Designing an antibody against YwbE

The chemical problem posed by this site on YwbE was one of competing with water. Lysine, arginine, glutamine and serine side chains lay across loops, strands and a short helical stretch, with a few greasy residues among them. Polar groups like these are comfortable in solvent, so a binder that covers them must generally supply partners in return.

The target sequence was: MNGQRREDIYAGLAVEIVLKKDQRTGQLTRGVVQDILTSSAFHSRGIKVRLKSGEIGRVQNVLEG

The starting design was an antibody Fv: VH: QVQLVQSGAEVKKPGSSVKVSCKASGGTFGNSTFSWVRQAPGQGLEWMGWIFPFNGSTNYAQKFQGRVIITADESSNTAYMELNSLKSEDTAVYYCAKVEDLDESLNSKGDNDVLDIWGQGTMVTVSS VL: DIVLTQTPLSLPVSLGDQASISCRSSQSLVDNFGNNHLHWYLQKPGQSPKLLIYKASTRASGVPDRFSGSGSGTDFTLKISRVEAEDLGVYFCSQNLDGTNFTFGAGTKLELK

Here is the predicted structure of the unmutated complex.
Amino acid sequence: MNGQRREDIYAGLAVEIVLKKDQRTGQLTRGVVQDILTSSAFHSRGIKVRLKSGEIGRVQNVLEG
Amino acid sequence: QVQLVQSGAEVKKPGSSVKVSCKASGGTFGNSTFSWVRQAPGQGLEWMGWIFPFNGSTNYAQKFQGRVIITADESSNTAYMELNSLKSEDTAVYYCAKVEDLDESLNSKGDNDVLDIWGQGTMVTVSS
Amino acid sequence: DIVLTQTPLSLPVSLGDQASISCRSSQSLVDNFGNNHLHWYLQKPGQSPKLLIYKASTRASGVPDRFSGSGSGTDFTLKISRVEAEDLGVYFCSQNLDGTNFTFGAGTKLELK
């Protein structure tokens, strides 16, 4: 699941996000969603979130479990 | 430093197809969204659709659904727009543009996406 | 679909004049965080469009301060305090309230009298 739909993202969800600084490399940061920062139902680059660890980026993968 | 360079002008017959390329340099490609926008002579801008090359996802404006195919090749940093079943009304300049998020802050609630970097445009003429 | 209506479609001016261009949206362009997703572009003859103003009122990098944007919700205005020759061209408002799906107004041609 690629995280482009807001309805699939919620606080406590385990995800991998891409930080803006990492967009060139595609490096992913793993964490747990704290806040949802995209207001639209869909975003082409992924829903923007803040992780409980503090990082902000776009969800690329939803981790089951 | 970011530049989008498009393929050259094309002359096409009605019923044929055209494929326009857009090569990106000096910035990110895979994790950027690229849009296609066209402009008929003397008319306004029409958004056609976008692609997110990282996963290949696309979305098309309803007017072009079923006729437009937007693709990307990450190995060459090139996006493509193919328009099928051409009519004289499709005579236009076709632009690619890179979507940029211009504002980023520690409390960056919301998205700030704009069409910031544009290609030079590709004239496609459809005539018999 | 969100429709943007620009007025006027043609705006004849003399150099040094103040110019004002309106964009009205069929729906509010304010998101849940209070941001207006309304932007202004200038297309000079023979050139690609260039971003002037984003989020209703923020000037893009390198845009002179004689350009200002205002408005919120459904009614937006672009003003040029003193028109210069390089300001001539077609001005488009644009919206992308729904993520990266864009629409444009019909354009306003700023031209010499």

All structures and binding changes described here were computed rather than measured. The prefixes H: and L: mark the binder's heavy and light chains, and residues without a prefix belong to the target. Numbering runs sequentially along each chain and follows no antibody convention.

In the starting model, CDR-H1 reached Gln23 and Arg24, CDR-H3 faced Lys48 and Arg58, and both antibody chains met the loop running from Leu37 to Arg45. Each mutant was made from, and compared with, the best design so far, called the template.

H:Phe54→Arg appeared beneficial to predicted binding. The phenylalanine, in CDR-H2, had only grazed Gln60, whereas arginine lay against that strand residue and hydrogen-bonded to it. A long side chain with a polar tip probably suited the glutamine better than a hydrocarbon ring did. Although H:Glu104 lost its contact with Lys20, this mutant became the template.

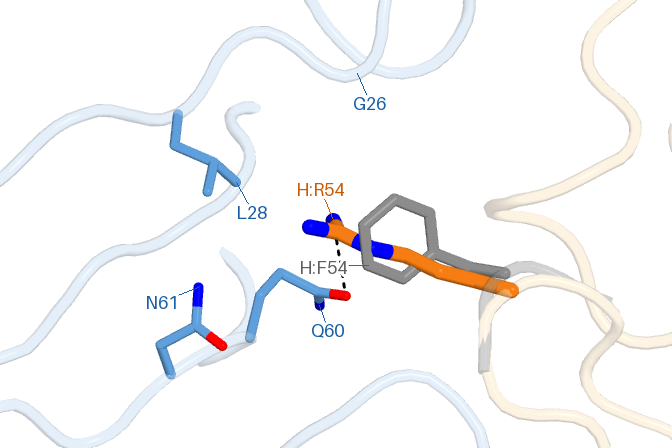
H:Phe54→Arg near Gly26, Leu28 and Gln60, with the old side chain in gray, the new one in orange and target residues in blue. Each close-up shows one of several predicted models, with close polar atoms joined by dashes; a bond that most other predictions lack is treated as absent in the text.

With H:Ser57→Phe, binding was predicted to be far poorer. This CDR-H2 serine had hydrogen-bonded to Gln4, near the target's N-terminus. Phenylalanine, with no polar group on its side chain, merely brushed Asn2 and Gln4. H:Asn55 picked up a bond to Gln4, but that evidently did not compensate.

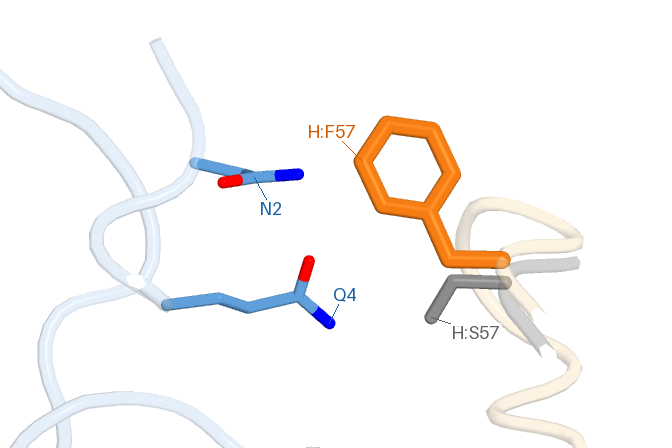
H:Ser57→Phe beside Asn2 and Gln4.

H:Phe52→His made modelled binding deteriorate relative to the template. Both rings rested on Ser44 and Arg45 from the same CDR-H2 position, but in the mutant H:Arg54 no longer lay against Gln60. The smaller, more polar imidazole may have been a poorer support for this part of the interface.

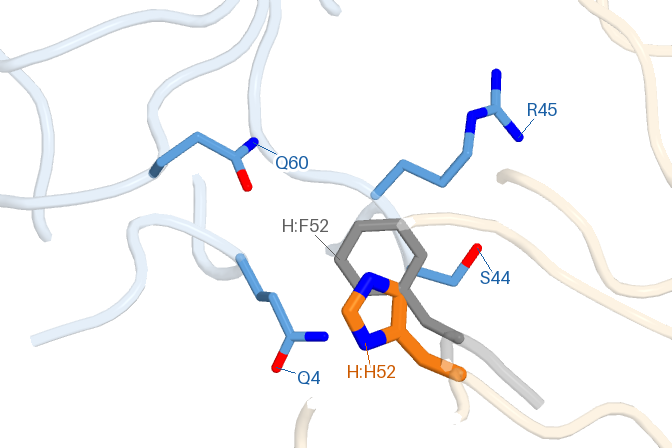
H:Phe52→His with Gln4, Ser44, Arg45 and Gln60.

There was reason to expect that H:Asn55→Gln would weaken binding. The asparagine, also in CDR-H2, had sat at the very edge of Asn2 and Gln4. One methylene longer, glutamine pressed against Asn2 and hydrogen-bonded to the backbone of Gln60. These gains did not explain the decline, a reminder that an added contact need not make a better design.

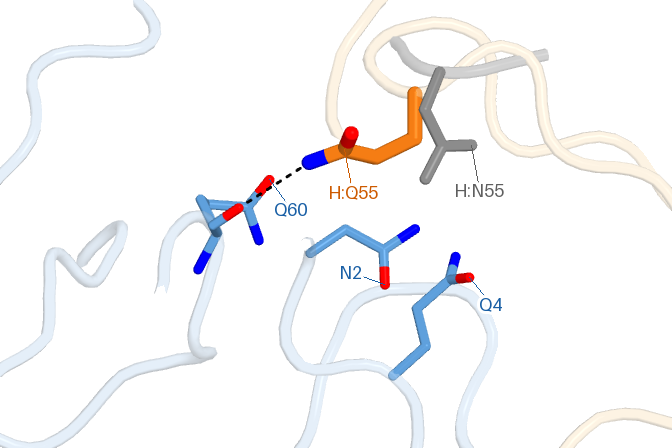
H:Asn55→Gln among Asn2, Gln4 and Gln60.

H:Thr33→Ile appeared detrimental in the prediction. In CDR-H1, threonine had both touched Ser44 and hydrogen-bonded to it. Isoleucine kept the branched shape and contacted Ser44 and Arg45, but it lacked the hydroxyl. Losing that polar partner for the serine seemed to outweigh a new salt bridge between H:Asp101 and Arg45.

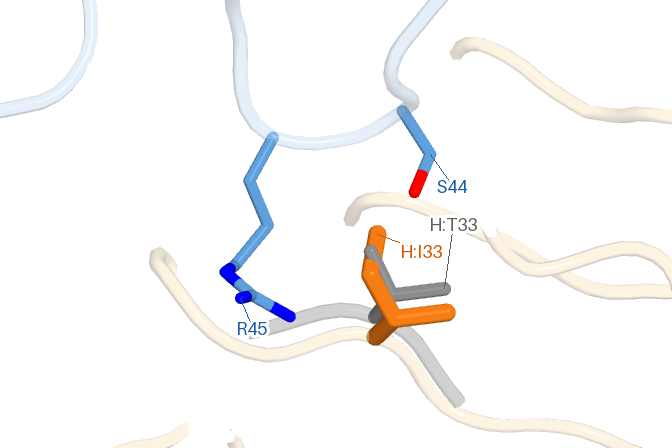
H:Thr33→Ile next to Ser44 and Arg45.

If H:Phe52→Met was made, binding was expected to be poorer. Methionine stayed in contact with Arg45 but gave up Ser44, which the phenylalanine had also covered. Taken with the histidine mutant, this suggested that neither hydrophobicity nor aromaticity alone was enough, and that the position favored a broad six-membered ring.

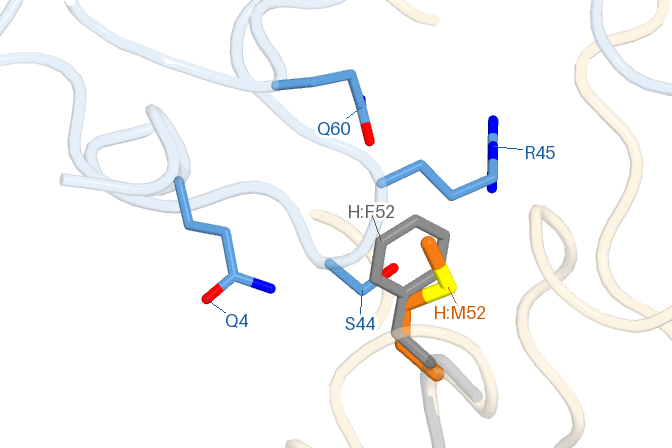
H:Phe52→Met with Gln4, Ser44, Arg45 and Gln60.

H:Asp113→Tyr caused predicted binding to deteriorate sharply. This CDR-H3 aspartate had formed a hydrogen bond with His43 and a salt bridge with Arg45. The mutant could not be placed reliably on the target, so its contacts were unknown. The lost charge and the added bulk were both plausible causes.

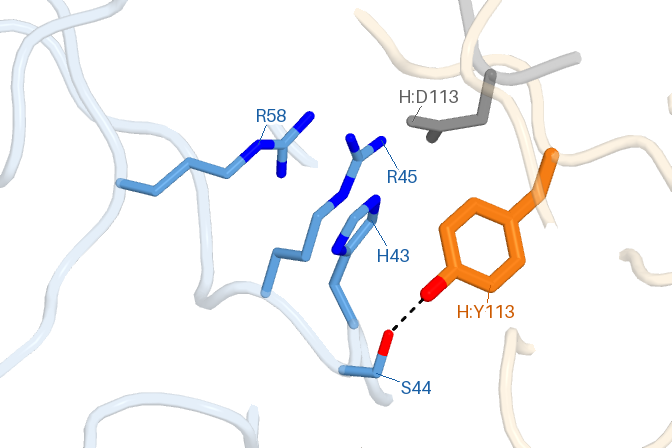
H:Asp113→Tyr in the vicinity of His43, Ser44, Arg45 and Arg58.

H:Asn55→Glu was expected to make binding weaker. Glutamate settled against Asn2, which asparagine had only skirted, and formed no hydrogen bond with the target. The contacts again offered no clear explanation. Because neutral glutamine had also fared badly, charge alone was an unlikely cause, and the longer, flexible side chain was a possible one.

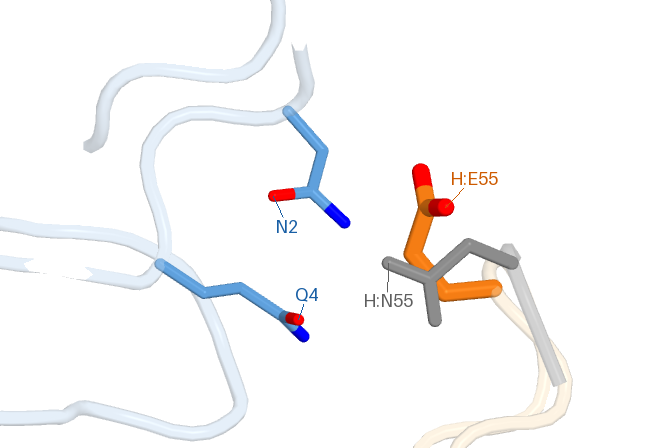
H:Asn55→Glu beside Asn2 and Gln4.

H:Trp50→Met appeared detrimental to modelled binding. The broad indole in CDR-H2 had lain against Phe42 and Ser44, while methionine scarcely reached Ser44. Across the chain boundary, L:Thr100 gained contact with Phe42 but lost its hydrogen bond to Ser44. The tryptophan probably both covered the target loop and helped position this neighbor.

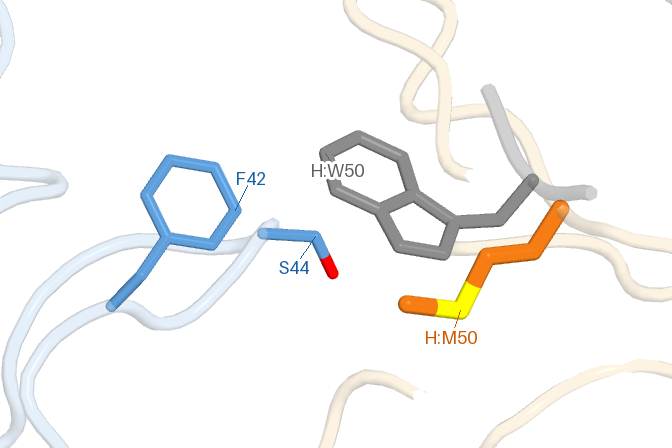
H:Trp50→Met facing Phe42 and Ser44.

With H:Asp113→Asn, binding was predicted to be much poorer. Asparagine has nearly the shape of aspartate, and it hydrogen-bonded to both His43 and Arg45, but it could not form the salt bridge. This close comparison pointed to the negative charge as the important property, since a neutral bond to the same arginine was no substitute.

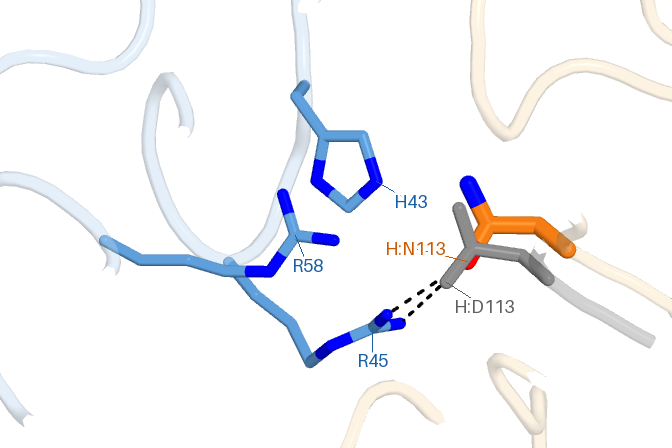
H:Asp113→Asn with His43, Arg45 and Arg58.

H:Gly110→Trp brought a steep deterioration in computed binding. The glycine had used its main chain to hydrogen-bond with Lys48 and with the backbone of Leu37. Tryptophan retained only the link to Lys48. Glycine allows close approach and unusual backbone angles, and a large side chain probably kept CDR-H3 from pairing with the target's main chain.

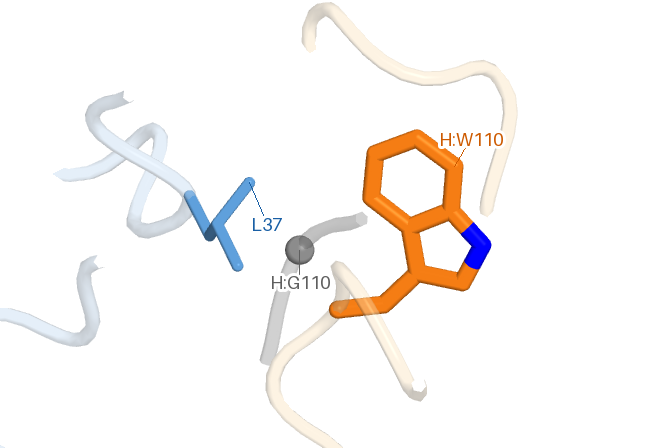
H:Gly110→Trp next to Leu37.

There was reason to expect that H:Asn55→His would make binding neither stronger nor weaker. Histidine leaned on Asn2 and hydrogen-bonded to Gln60, contacts firmer than any asparagine had made. Its compact ring may have been easier to accommodate than glutamine or glutamate, but it brought no clear advantage, and the template kept asparagine.

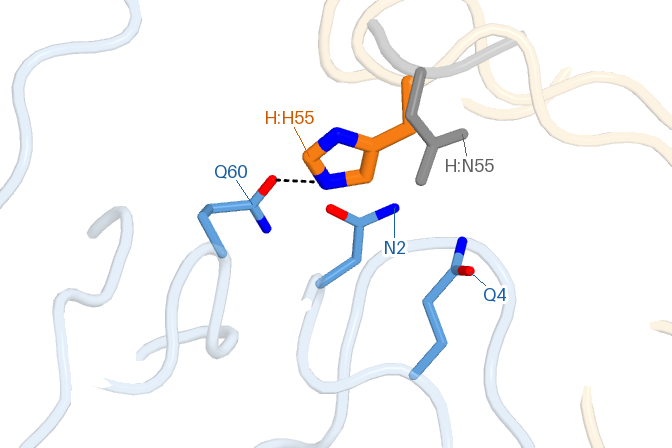
H:Asn55→His among Asn2, Gln4 and Gln60.

H:Ser57→Ile appeared highly detrimental to predicted binding. Like phenylalanine, isoleucine forfeited the hydrogen bond to Gln4 and made only glancing contact with Asn2 and Gln4. The position therefore seemed to need a small polar residue, although these mutants could not separate the cost of added bulk from that of the missing hydroxyl.

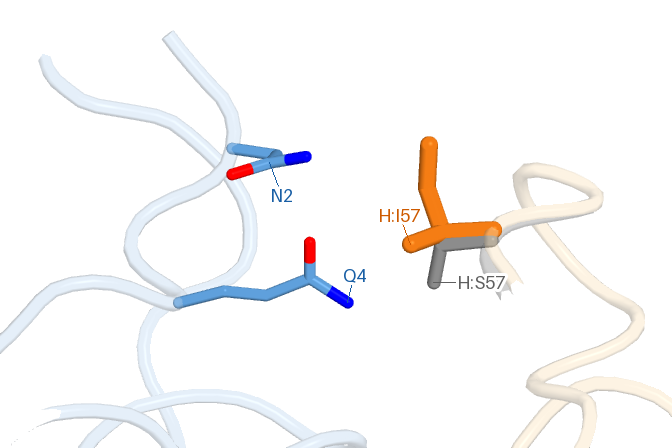
H:Ser57→Ile beside Asn2 and Gln4.

If L:Asp98→Glu was made, binding was expected to be comparable. The aspartate in CDR-L3 had been just within reach of Ser40, and glutamate extended that faint contact to Ala41 and Phe42. With the charge preserved and no firm interaction made or broken, little change was understandable. The mutation was not retained.

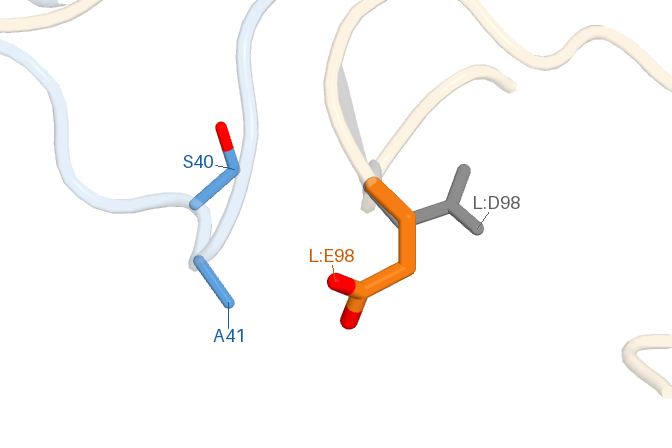
L:Asp98→Glu near Ser40 and Ala41.

H:Asp113→Gly left modelled binding far below that of the template. Glycine lost the bond to His43 and the salt bridge, keeping only a trace of contact with Arg45. The rest of CDR-H3 changed partners too. H:Asp101 traded Lys48 for Arg45 and H:Ser108 gained a bond to Lys48, while H:Gly110 lost its bond to Lys48 and H:Asp111 its bond to Thr38. The aspartate thus seemed to help organize the loop as well as supply a charge.

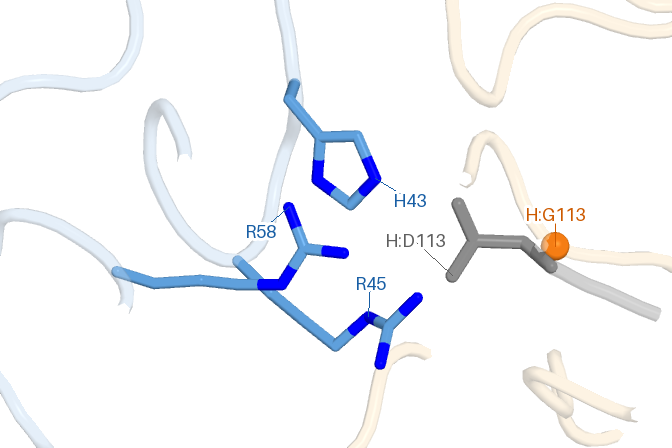
H:Asp113→Gly with His43, Arg45 and Arg58.

There was reason to expect that H:Phe52→Tyr would strengthen binding. Tyrosine preserved the ring's contacts with Ser44 and Arg45, and it also reached Gln60, touching it and forming a hydrogen bond. Unlike histidine or methionine, it kept the six-membered ring, and the added hydroxyl probably supplied the gain. This mutant, still carrying H:Arg54, became the template.

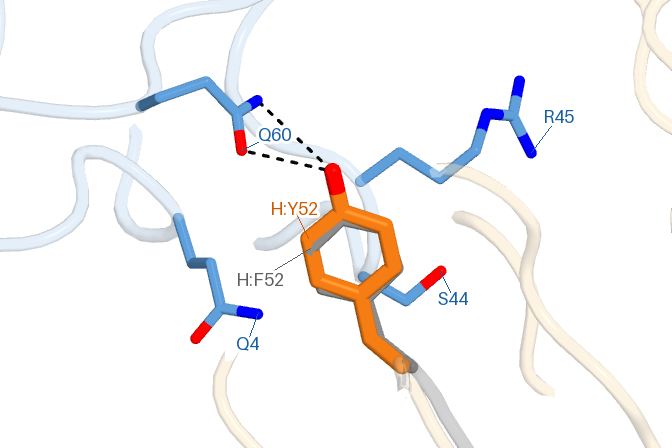
H:Phe52→Tyr with Gln4, Ser44, Arg45 and Gln60.

L:Asn32→Ala appeared inconsequential for predicted binding. Both side chains sat in CDR-L1 at the fringe of Ser39, so the amide had probably contributed little. The backbone hydrogen bond from H:Ser108 to Lys48 disappeared without evident cost. The template was left unchanged.

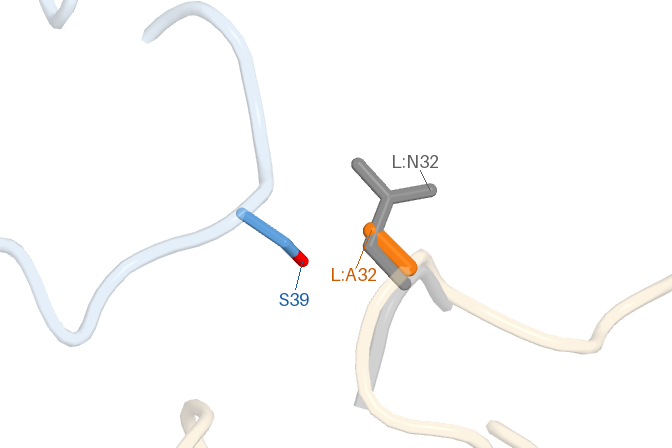
L:Asn32→Ala near Ser39.

The best design overall carried H:Phe52→Tyr/H:Phe54→Arg. It was predicted to bind far better than the starting design, and its interface was modelled with confidence. In that model, H:Tyr52 hydrogen-bonded to Gln60, while H:Arg54 lay against Gln60 and bonded to the backbone of Gly26.

Its sequence was: VH: QVQLVQSGAEVKKPGSSVKVSCKASGGTFGNSTFSWVRQAPGQGLEWMGWIYPRNGSTNYAQKFQGRVIITADESSNTAYMELNSLKSEDTAVYYCAKVEDLDESLNSKGDNDVLDIWGQGTMVTVSS VL: DIVLTQTPLSLPVSLGDQASISCRSSQSLVDNFGNNHLHWYLQKPGQSPKLLIYKASTRASGVPDRFSGSGSGTDFTLKISRVEAEDLGVYFCSQNLDGTNFTFGAGTKLELK

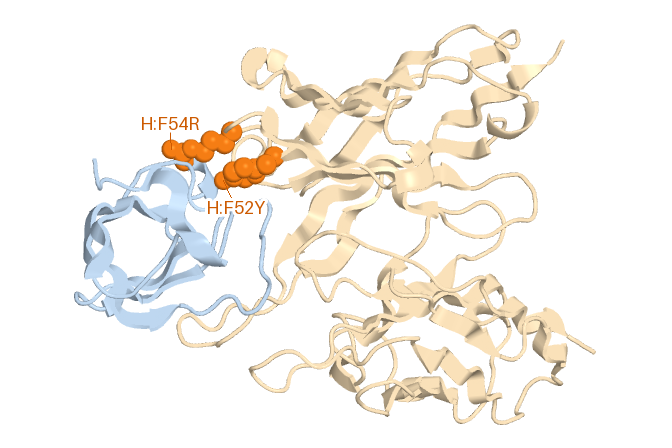
The whole final complex, with the target in pale blue, the binder in pale orange and the side chains of H:Tyr52 and H:Arg54 as orange spheres.

The predictions favored a binder that gripped the loop from Leu37 to Arg45 with closely matched chemistry. That meant a carboxylate at H:113 for His43 and Arg45, glycine at H:110 for backbone pairing with Leu37, and a hydroxyl at H:33 for Ser44. Broad aromatic rings covered the same loop, with tryptophan preferred at H:50 and tyrosine at H:52. Beyond the loop, they favored serine at H:57 for Gln4, and polar reach toward Gln60 from H:Tyr52 and H:Arg54. The salt bridges from H:Asp101 and H:Asp111 to Arg58 also featured in the final interface, but those positions were never varied.

The changes to avoid, according to the predictions, were removing the charge at H:113, adding bulk at H:110, replacing the hydroxyls at H:33 or H:57 with hydrocarbon, and giving up the large rings at H:50 or H:52. The mutations tried at the fringe positions H:55, L:32 and L:98 were neutral at best. This target was predicted to reward new polar contacts where they extended a good fit while leaving its main anchors in place.